Shaping a helical minibinder for a MarR family regulator

The target is a MarR family DNA-binding transcriptional regulator from Jannaschia: MAKPSSPKALADLIDRLAPALRRTQGSGADRGPRVALMAELSDNGPATMRDLASHLHVSPQAVTGLVDQLEAEGLLARERHPTDRRKTVIRLNDHARENVKAARAARTDGLSSLFADIPKEDRAAFARVARTLLDRLS

The starting design is an 85-residue minibinder: DEEEEEFAILRKRLKRKLKILMRLARELEEFLEERRRNDDDGNDGSKEEEDEDEFKELIQKFLNKILDILDELFYENIKYQMRRQ

Computed backbone of the complex, before any changes:
């Protein structure tokens, strides 16, 4: 197991905090929904705006804003529904789908790398605070 | 070369955000220690209510900064990998 304040241990703490943070913050329009939207499309394939709003627990307007931003950045596209031309489905571009999988796997390593430059004493203080908050939010 | 500049800018921005997160952690730790030392008091009135509001706001800033870093790390890494492939 990693030491209590090692860069890897801190990355793991943040990963455990993230779900609790999303439950208590309640905001569906922040940057977390972008990650969740791309993950949903990667795991489950093309989906309508309504399905995405339902699954992500955000408003349809919030989904539209996220889709507009991600489409402008070339990460997803709007397409016509294959069996109902009046409906639009949202799909990740092929390379985006594979990169989402890779980025999810690499997130802990990326956090660990960022923490490696933080002095040991500061990492220990962060760990104490993060664990206290995690206990309170669980 | 432009790609290297963009990567360096991203990493610098993430490091700056991490510094802010560490400062918030230290401030929170000071609050937690102060509250622990005052635990025996039990009853203290309106000043503690104002400190409680400040404490909750500091917790919110800390948690929001964590989410900010997570989102940027994941999202920009995806965009960076997309360009390279």
């Amino acid at each position: 197991m990693a030491k209590p304040s090692s860069p890897k241990a801190l990355a793991d703490l943040i990963d455990r905090l993230a779900p609790a943070l999303r439950r208590t913050q309640g905001s569906g329009a922040d940057r977390g929904p972008r990650v969740a939207l791309m993950a949903e499309l990667s795991d489950n394939g093309p989906a309508t705006m309504r399905d995405l709003a339902s699954h992500l627990h955000v408003s349809p307007q919030a989904v539209t804003g996220l889709v507009d931003q991600l489409e402008a950045e070339g990460l997803l596209a709007r397409e016509r529904h294959p069996t109902d031309r009046r409906k639009t489905v949202i799909r990740l571009n092929d390379h985006a789908r594979e990169n989402v999988k890779a980025a999810r796997a690499a997130r802990t390593d990326g956090l660990s790398s960022l923490f490696a430059d933080i002095p040991k004493e500061d990492r220990a203080a962060f760990a104490r605070v993060a664990r206290t908050l995690l206990d309170r939010l669980s | 070369d432009e790609e290297e500049e963009e990567f360096a800018i991203l990493r610098k921005r993430l490091k700056r955000k991490l510094k802010i997160l560490m400062r918030l952690a230290r401030e929170l730790e000071e609050f937690l220690e102060e509250r622990r030392r005052n635990d025996d008091d039990g009853n203290d009135g309106s000043k503690e209510e104002e400190d409680e509001d400040e404490f909750k706001e500091l917790i919110q800033k800390f948690l929001n900064k964590i989410l900010d870093i997570l989102d940027e790390l994941f999202y920009e890494n995806i965009k960076y990998q997309m360009r390279r492939q």

The site is mostly helical, a stretch of nonpolar side chains bordered by charged ones. The binder's first helix lies along target L114, F115, I118, F126 and V129. Its second runs from target L133, past I14, L21 and L111, to a patch around V35, M38 and V100. All structures and outcomes here come from computation, so real binding may differ.

Each round makes replacements in the parent sequence, meaning the best design so far, and is judged against it. Replacements are always in the binder, and the residues they touch belong to the target.

Round 1 combines L18A and R26K. Binder L18 rests on target L114, F115 and I118, while R26 only grazes D122. The predicted binding call is a loss. No reliable complex emerges to inspect, but alanine plausibly leaves a gap in that nonpolar cluster.

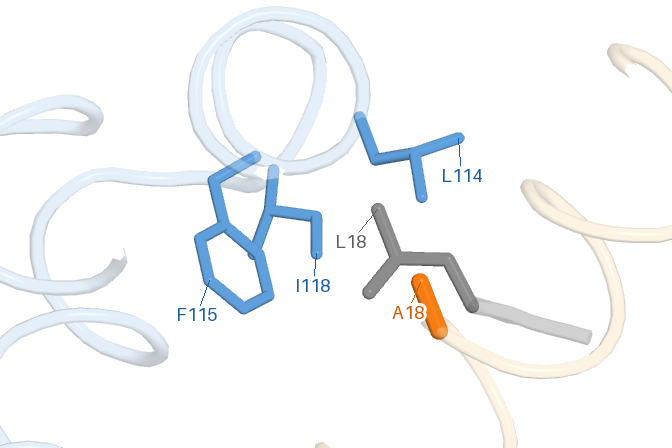
L18A beside target L114, F115 and I118, with the old side chain gray, the new one orange and target residues blue, as in all close-ups. Dashes in these pictures mark polar contacts in a single prediction; the discussion ignores those that don't recur across predictions.

Round 2 pairs M22W with F55D. Binder M22 lies against target F115, I118 and F126, and F55 brushes R136. Basically, the pair pushes predicted binding downward. The binder's placement becomes uncertain. Tryptophan may be too bulky for the space methionine occupies, though F55D could also contribute.

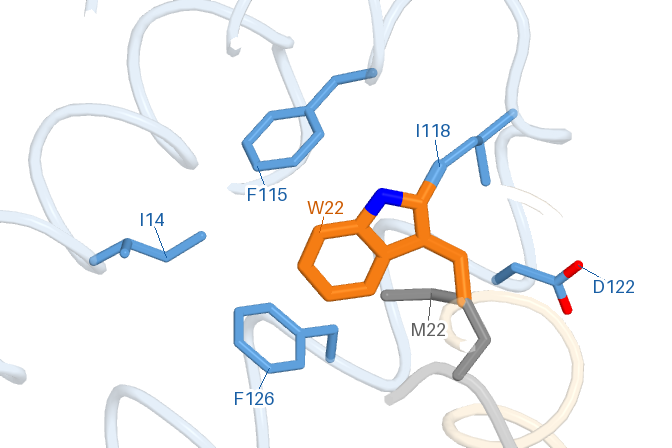
M22W with target F115, I118, D122 and F126.

Round 3 tries E29K and I78T. Binder E29 forms a salt bridge with target R128 and touches A125 and V129; I78 meets M38, N99 and V100. The variant's affinity is estimated to be lower than the parent's. With no dependable structure, chemistry suggests two causes: lysine faces a like charge, and threonine offers less nonpolar surface.

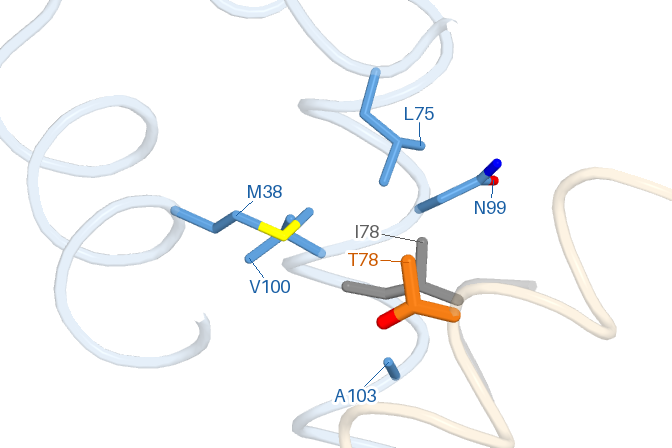
I78T with target M38, N99 and V100.

Round 4 makes one replacement, D71Q, where the aspartate forms a salt bridge with target R34. Introducing it is expected to raise binding, and it is carried forward. Glutamine lies against target R31, G32 and V35 and hydrogen-bonds to the G32 backbone. Its extra reach seems to give a fit against this loop that is worth more than the charge pair.

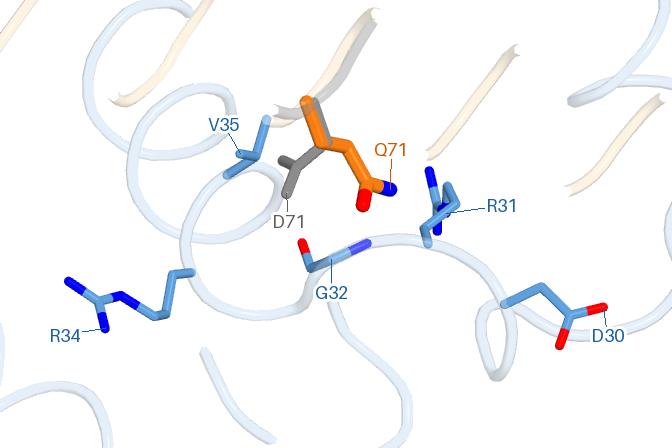
D71Q with target R31, G32, R34 and V35.

Round 5 brings L63Y and L67Q, replacing leucines that both touch target L21. The computed call is a gain, and both join the parent sequence. Binder Y63 extends across target L21, R22 and Q25, while Q67 only skims A18. Binder F62 also picks up target L17 and L21, giving up V129. Tyrosine, a ring with a polar tip, may suit this mixed surface, although neither replacement is tested alone.

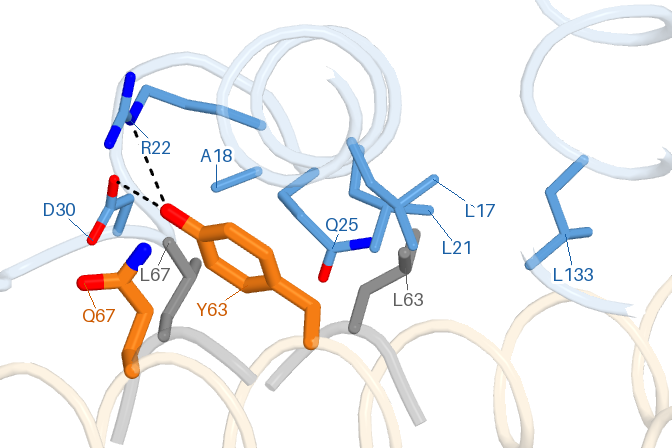
L63Y and L67Q with target A18, L21, R22 and Q25.

Round 6 combines M22R and Q81K. Binder M22 contacts target I118 and F126, and Q81 contacts N99. Together they push predicted binding sharply downward. No trustworthy arrangement results, and the cost of placing arginine's charge among nonpolar residues is a likely explanation.

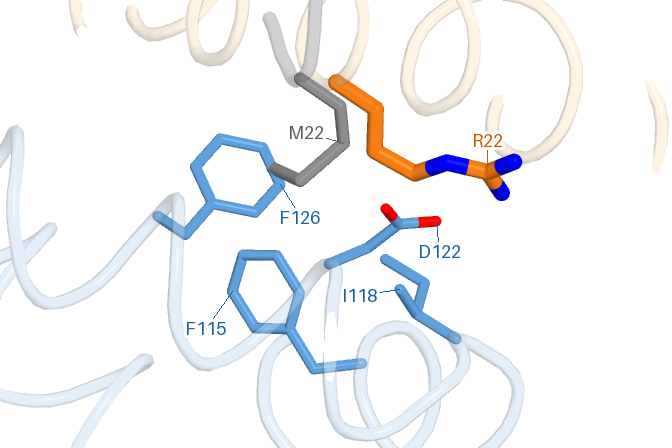
M22R with target F115, I118, D122 and F126.

Round 7 makes L21V, E29Q, L73F and F74I. Binder L21 touches target F126, E29 pairs with R128, L73 meets G110 and L111, and F74 sits among V35, V100, A103 and R104. Estimated affinity is far below the parent's. The complex is too uncertain to assign blame, since the variant shrinks nonpolar side chains, enlarges another and removes a charge all at once.

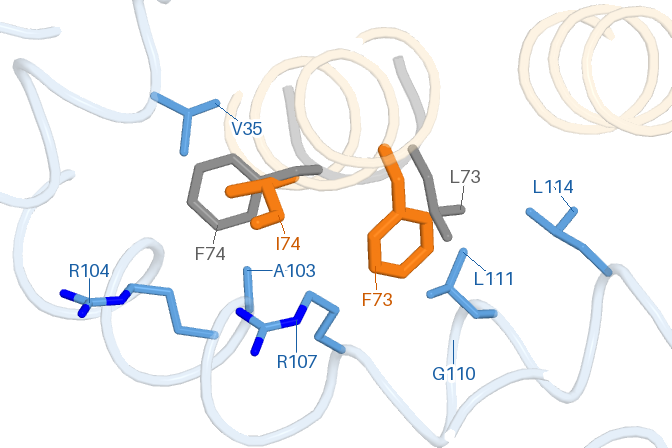
F74I and L73F with target V35, A103, R104, G110 and L111.

Round 8 pairs L18M with I78F. Binder L18 occupies the target's L114, F115 and I118 cluster, and I78 touches M38, N99, V100 and A103. Introducing them is predicted to raise binding, so both are kept. Methionine retains leucine's partners, while phenylalanine trades target A103 for L75 and A96. The ring may fill this patch better, even though binder Y75 loses its hold on target R34 and E73.

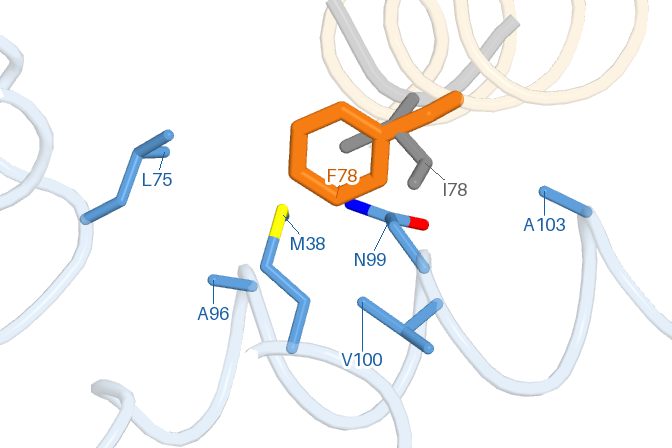
I78F with target M38, L75, A96, N99 and V100.

Round 9 tries R26N, Y63D, Y75D and F78A. Binder R26 now forms a salt bridge with target D122, Y63 covers L21, R22 and Q25, and F78 fills the patch by M38; Y75 has no lasting contact. The modelled call is a large loss. The binder finds no convincing position, perhaps because well-placed rings and a charge pair disappear together.

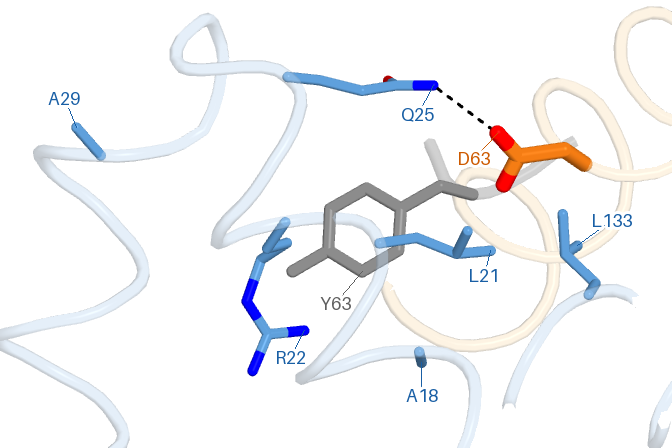
Y63D with target L21, R22 and Q25.

Round 10 makes R11M, M22N, E29Q and I59M. Binder R11 grazes target L114, M22 lies on F115, I118, D122 and F126, E29 pairs with R128, and I59 touches L21 and L133. Basically, the set moves predicted binding downward. The new methionines keep the old contacts, but N22 hardly reaches its neighbors and Q29 loses the salt bridge. Either change could explain the decline.

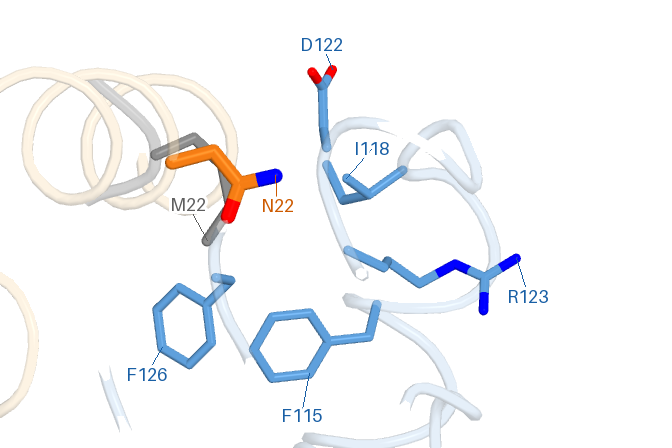
M22N with target F115, I118, D122 and F126.

Round 11 combines M18F, E29D, Q60S and Q81R. Binder M18 sits in the target's L114 cluster, E29 pairs with R128, Q60 brushes Q25, and Q81 touches N99 and A102. Affinity is estimated to be close to that of the parent sequence, which stays. Binder F18 adds target L111, R81 adds A103, and D29 preserves the salt bridge. Additional contacts need not bring a predicted gain.

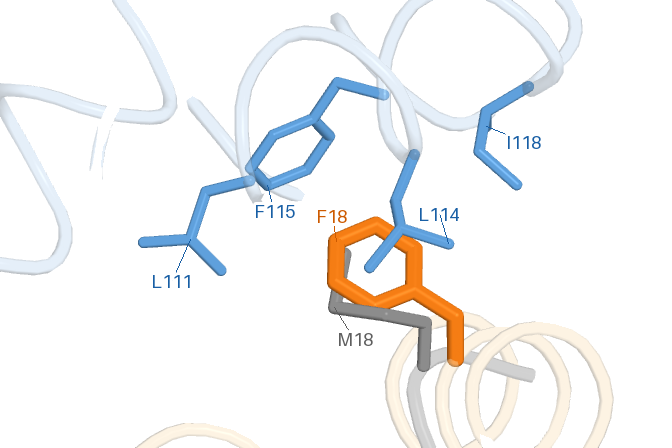
M18F with target L111, L114, F115 and I118.

Round 12 brings L28I, L32F, Q81A and Q85S. Binder L28 touches target V129, L32 touches T132, Q81 meets N99 and A102, and Q85 meets H95. Introducing these is expected to raise binding, and all are carried forward. Binder I28 keeps target V129, F32 spans T132 and R136, A81 retains only N99, and S85 hydrogen-bonds to N99. A ring against arginine and a new hydrogen bond are both plausible contributors.

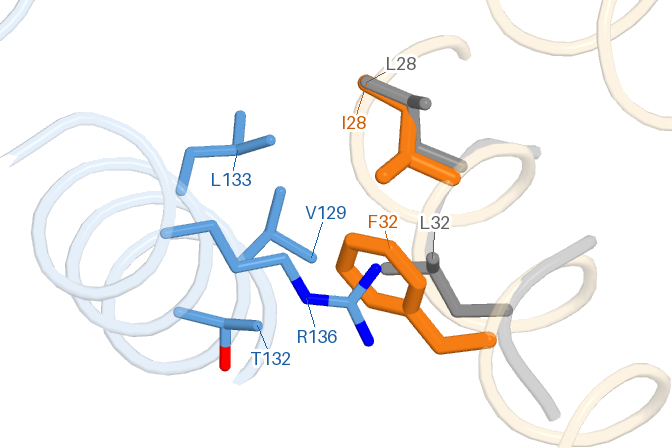
L32F and L28I with target V129, T132 and R136.

Round 13 tests F62I alone. The phenylalanine contacts target L17, L21, F126 and L133. The predicted call is a loss. Of those partners, isoleucine keeps only L21. The ring apparently bridges helices from opposite ends of the target's sequence, a span the shorter, branched side chain cannot cover.

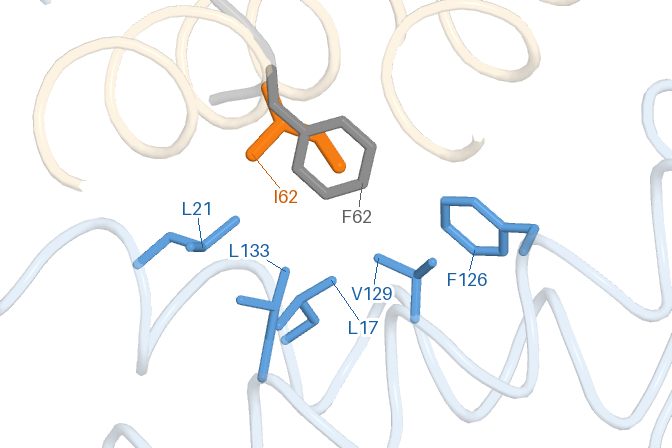
F62I with target L17, L21, F126 and L133.

Round 14 makes R11Q, I66V, I69V and L73F. Binder R11 and I69 skim target L114, I66 touches I14, and L73 lies against R107, G110 and L111. These push computed binding steeply downward. Binder F73 adds target L114, V66 keeps I14, V69 loses steady contact, and Q71 slips off G32. The contacts do not explain so large a drop. L73F also appears in round 7, which makes crowding near target G110 a suspect, though an unproven one.

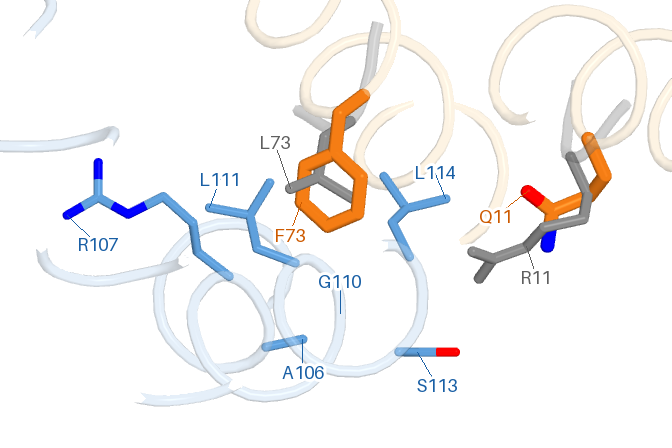
L73F and R11Q with target R107, G110, L111, S113 and L114.

Round 15 pairs Q60D with Q71H. Binder Q60 grazes target Q25, while Q71 fits against R31, G32 and V35, now hydrogen-bonding to the R31 backbone. Estimated affinity is lower than the parent's. Binder D60 gains a hydrogen bond to target Q25, and D68 a salt bridge to R31, but H71 loses the backbone bond and most of its packing. The stiffer ring probably follows the loop less well than glutamine.

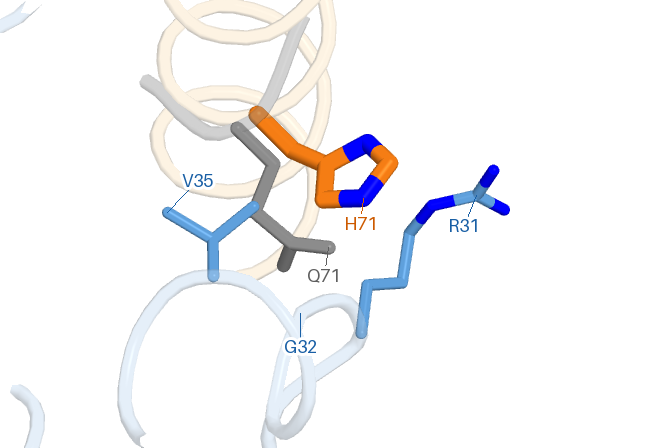
Q71H with target R31, G32 and V35.

Round 16 tries E29D and M82Q. Binder E29 engages target R128 and V129, and M82 rests on H95 and N99. Introducing the pair is predicted to leave binding about intact, and the parent sequence stands. Aspartate keeps both partners, suggesting that charge matters more than length here. Binder Q82 makes only glancing contact and S85 loses its hydrogen bond, at little apparent cost.

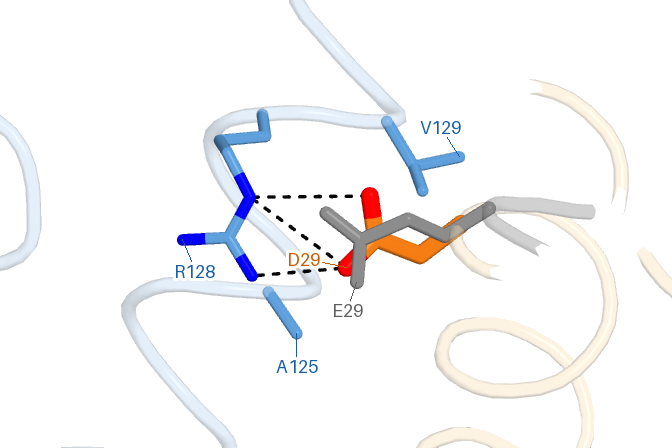
E29D with target A125, R128 and V129.

Round 17 combines A25I and F74H. Binder A25 touches target F126, and F74 nestles among V35, V100, A103 and R104. The modelled call is a loss. Binder I25 adds target A125 and V129, but H74 holds no steady contact, and binder R35 comes near the like-charged target R136. Histidine is probably too polar for this pocket, though the larger I25 may also disturb the fit.

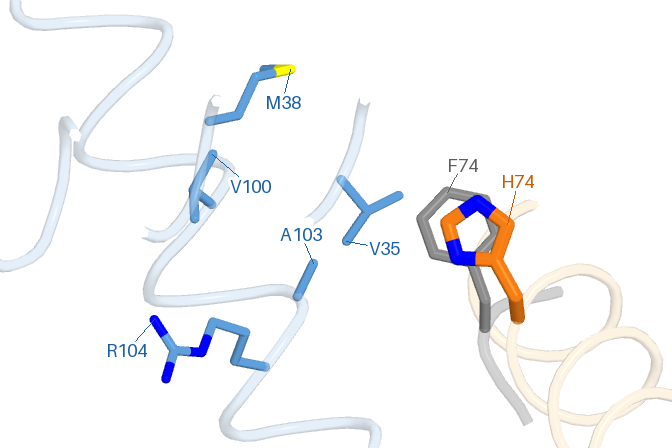
F74H with target V35, V100, A103 and R104.

The best design overall comes from round 12 and carries L18M, L28I, L32F, L63Y, L67Q, Q71, F78, A81 and S85, the last four arising from D71Q, I78F, Q81A and Q85S. It is predicted to bind far better than the start, with a confidently modelled interface.

Its sequence is: DEEEEEFAILRKRLKRKMKILMRLAREIEEFFEERRRNDDDGNDGSKEEEDEDEFKELIQKFYNKIQDILQELFYENFKYAMRRS

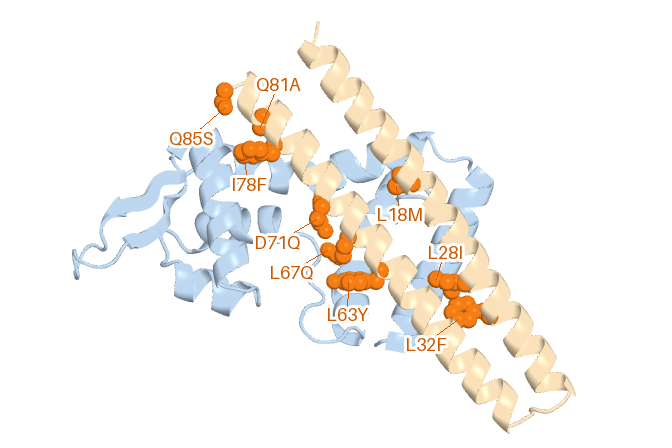
The whole final complex, with the target pale blue, the binder pale orange and side chains that differ from the start as orange spheres.

The predictions favor a binder that covers this target's nonpolar stretch with well-fitted side chains. On the first helix, that means a sizable nonpolar residue at 18 and methionine at 22, facing the target's L114 to F126 region, with an acid at 29 for target R128. On the second, they favor phenylalanine at 62 between target L21 and F126, leucine at 73 beside G110, and phenylalanines at 74 and 78 around V100. At the more polar edges, they favor glutamine at 71 against the target's loop backbone, and tyrosine at 63 and phenylalanine at 32 near target arginines.

The predictions argue against shrinking the side chains at 18, 62, 74 or 78, putting polar or very bulky groups at 22, removing the negative charge at 29, and using histidine at 71 or 74 or phenylalanine at 73. Only the preferences for Q71 over aspartate and F62 over isoleucine rest on single replacements; the others are inferred from combinations.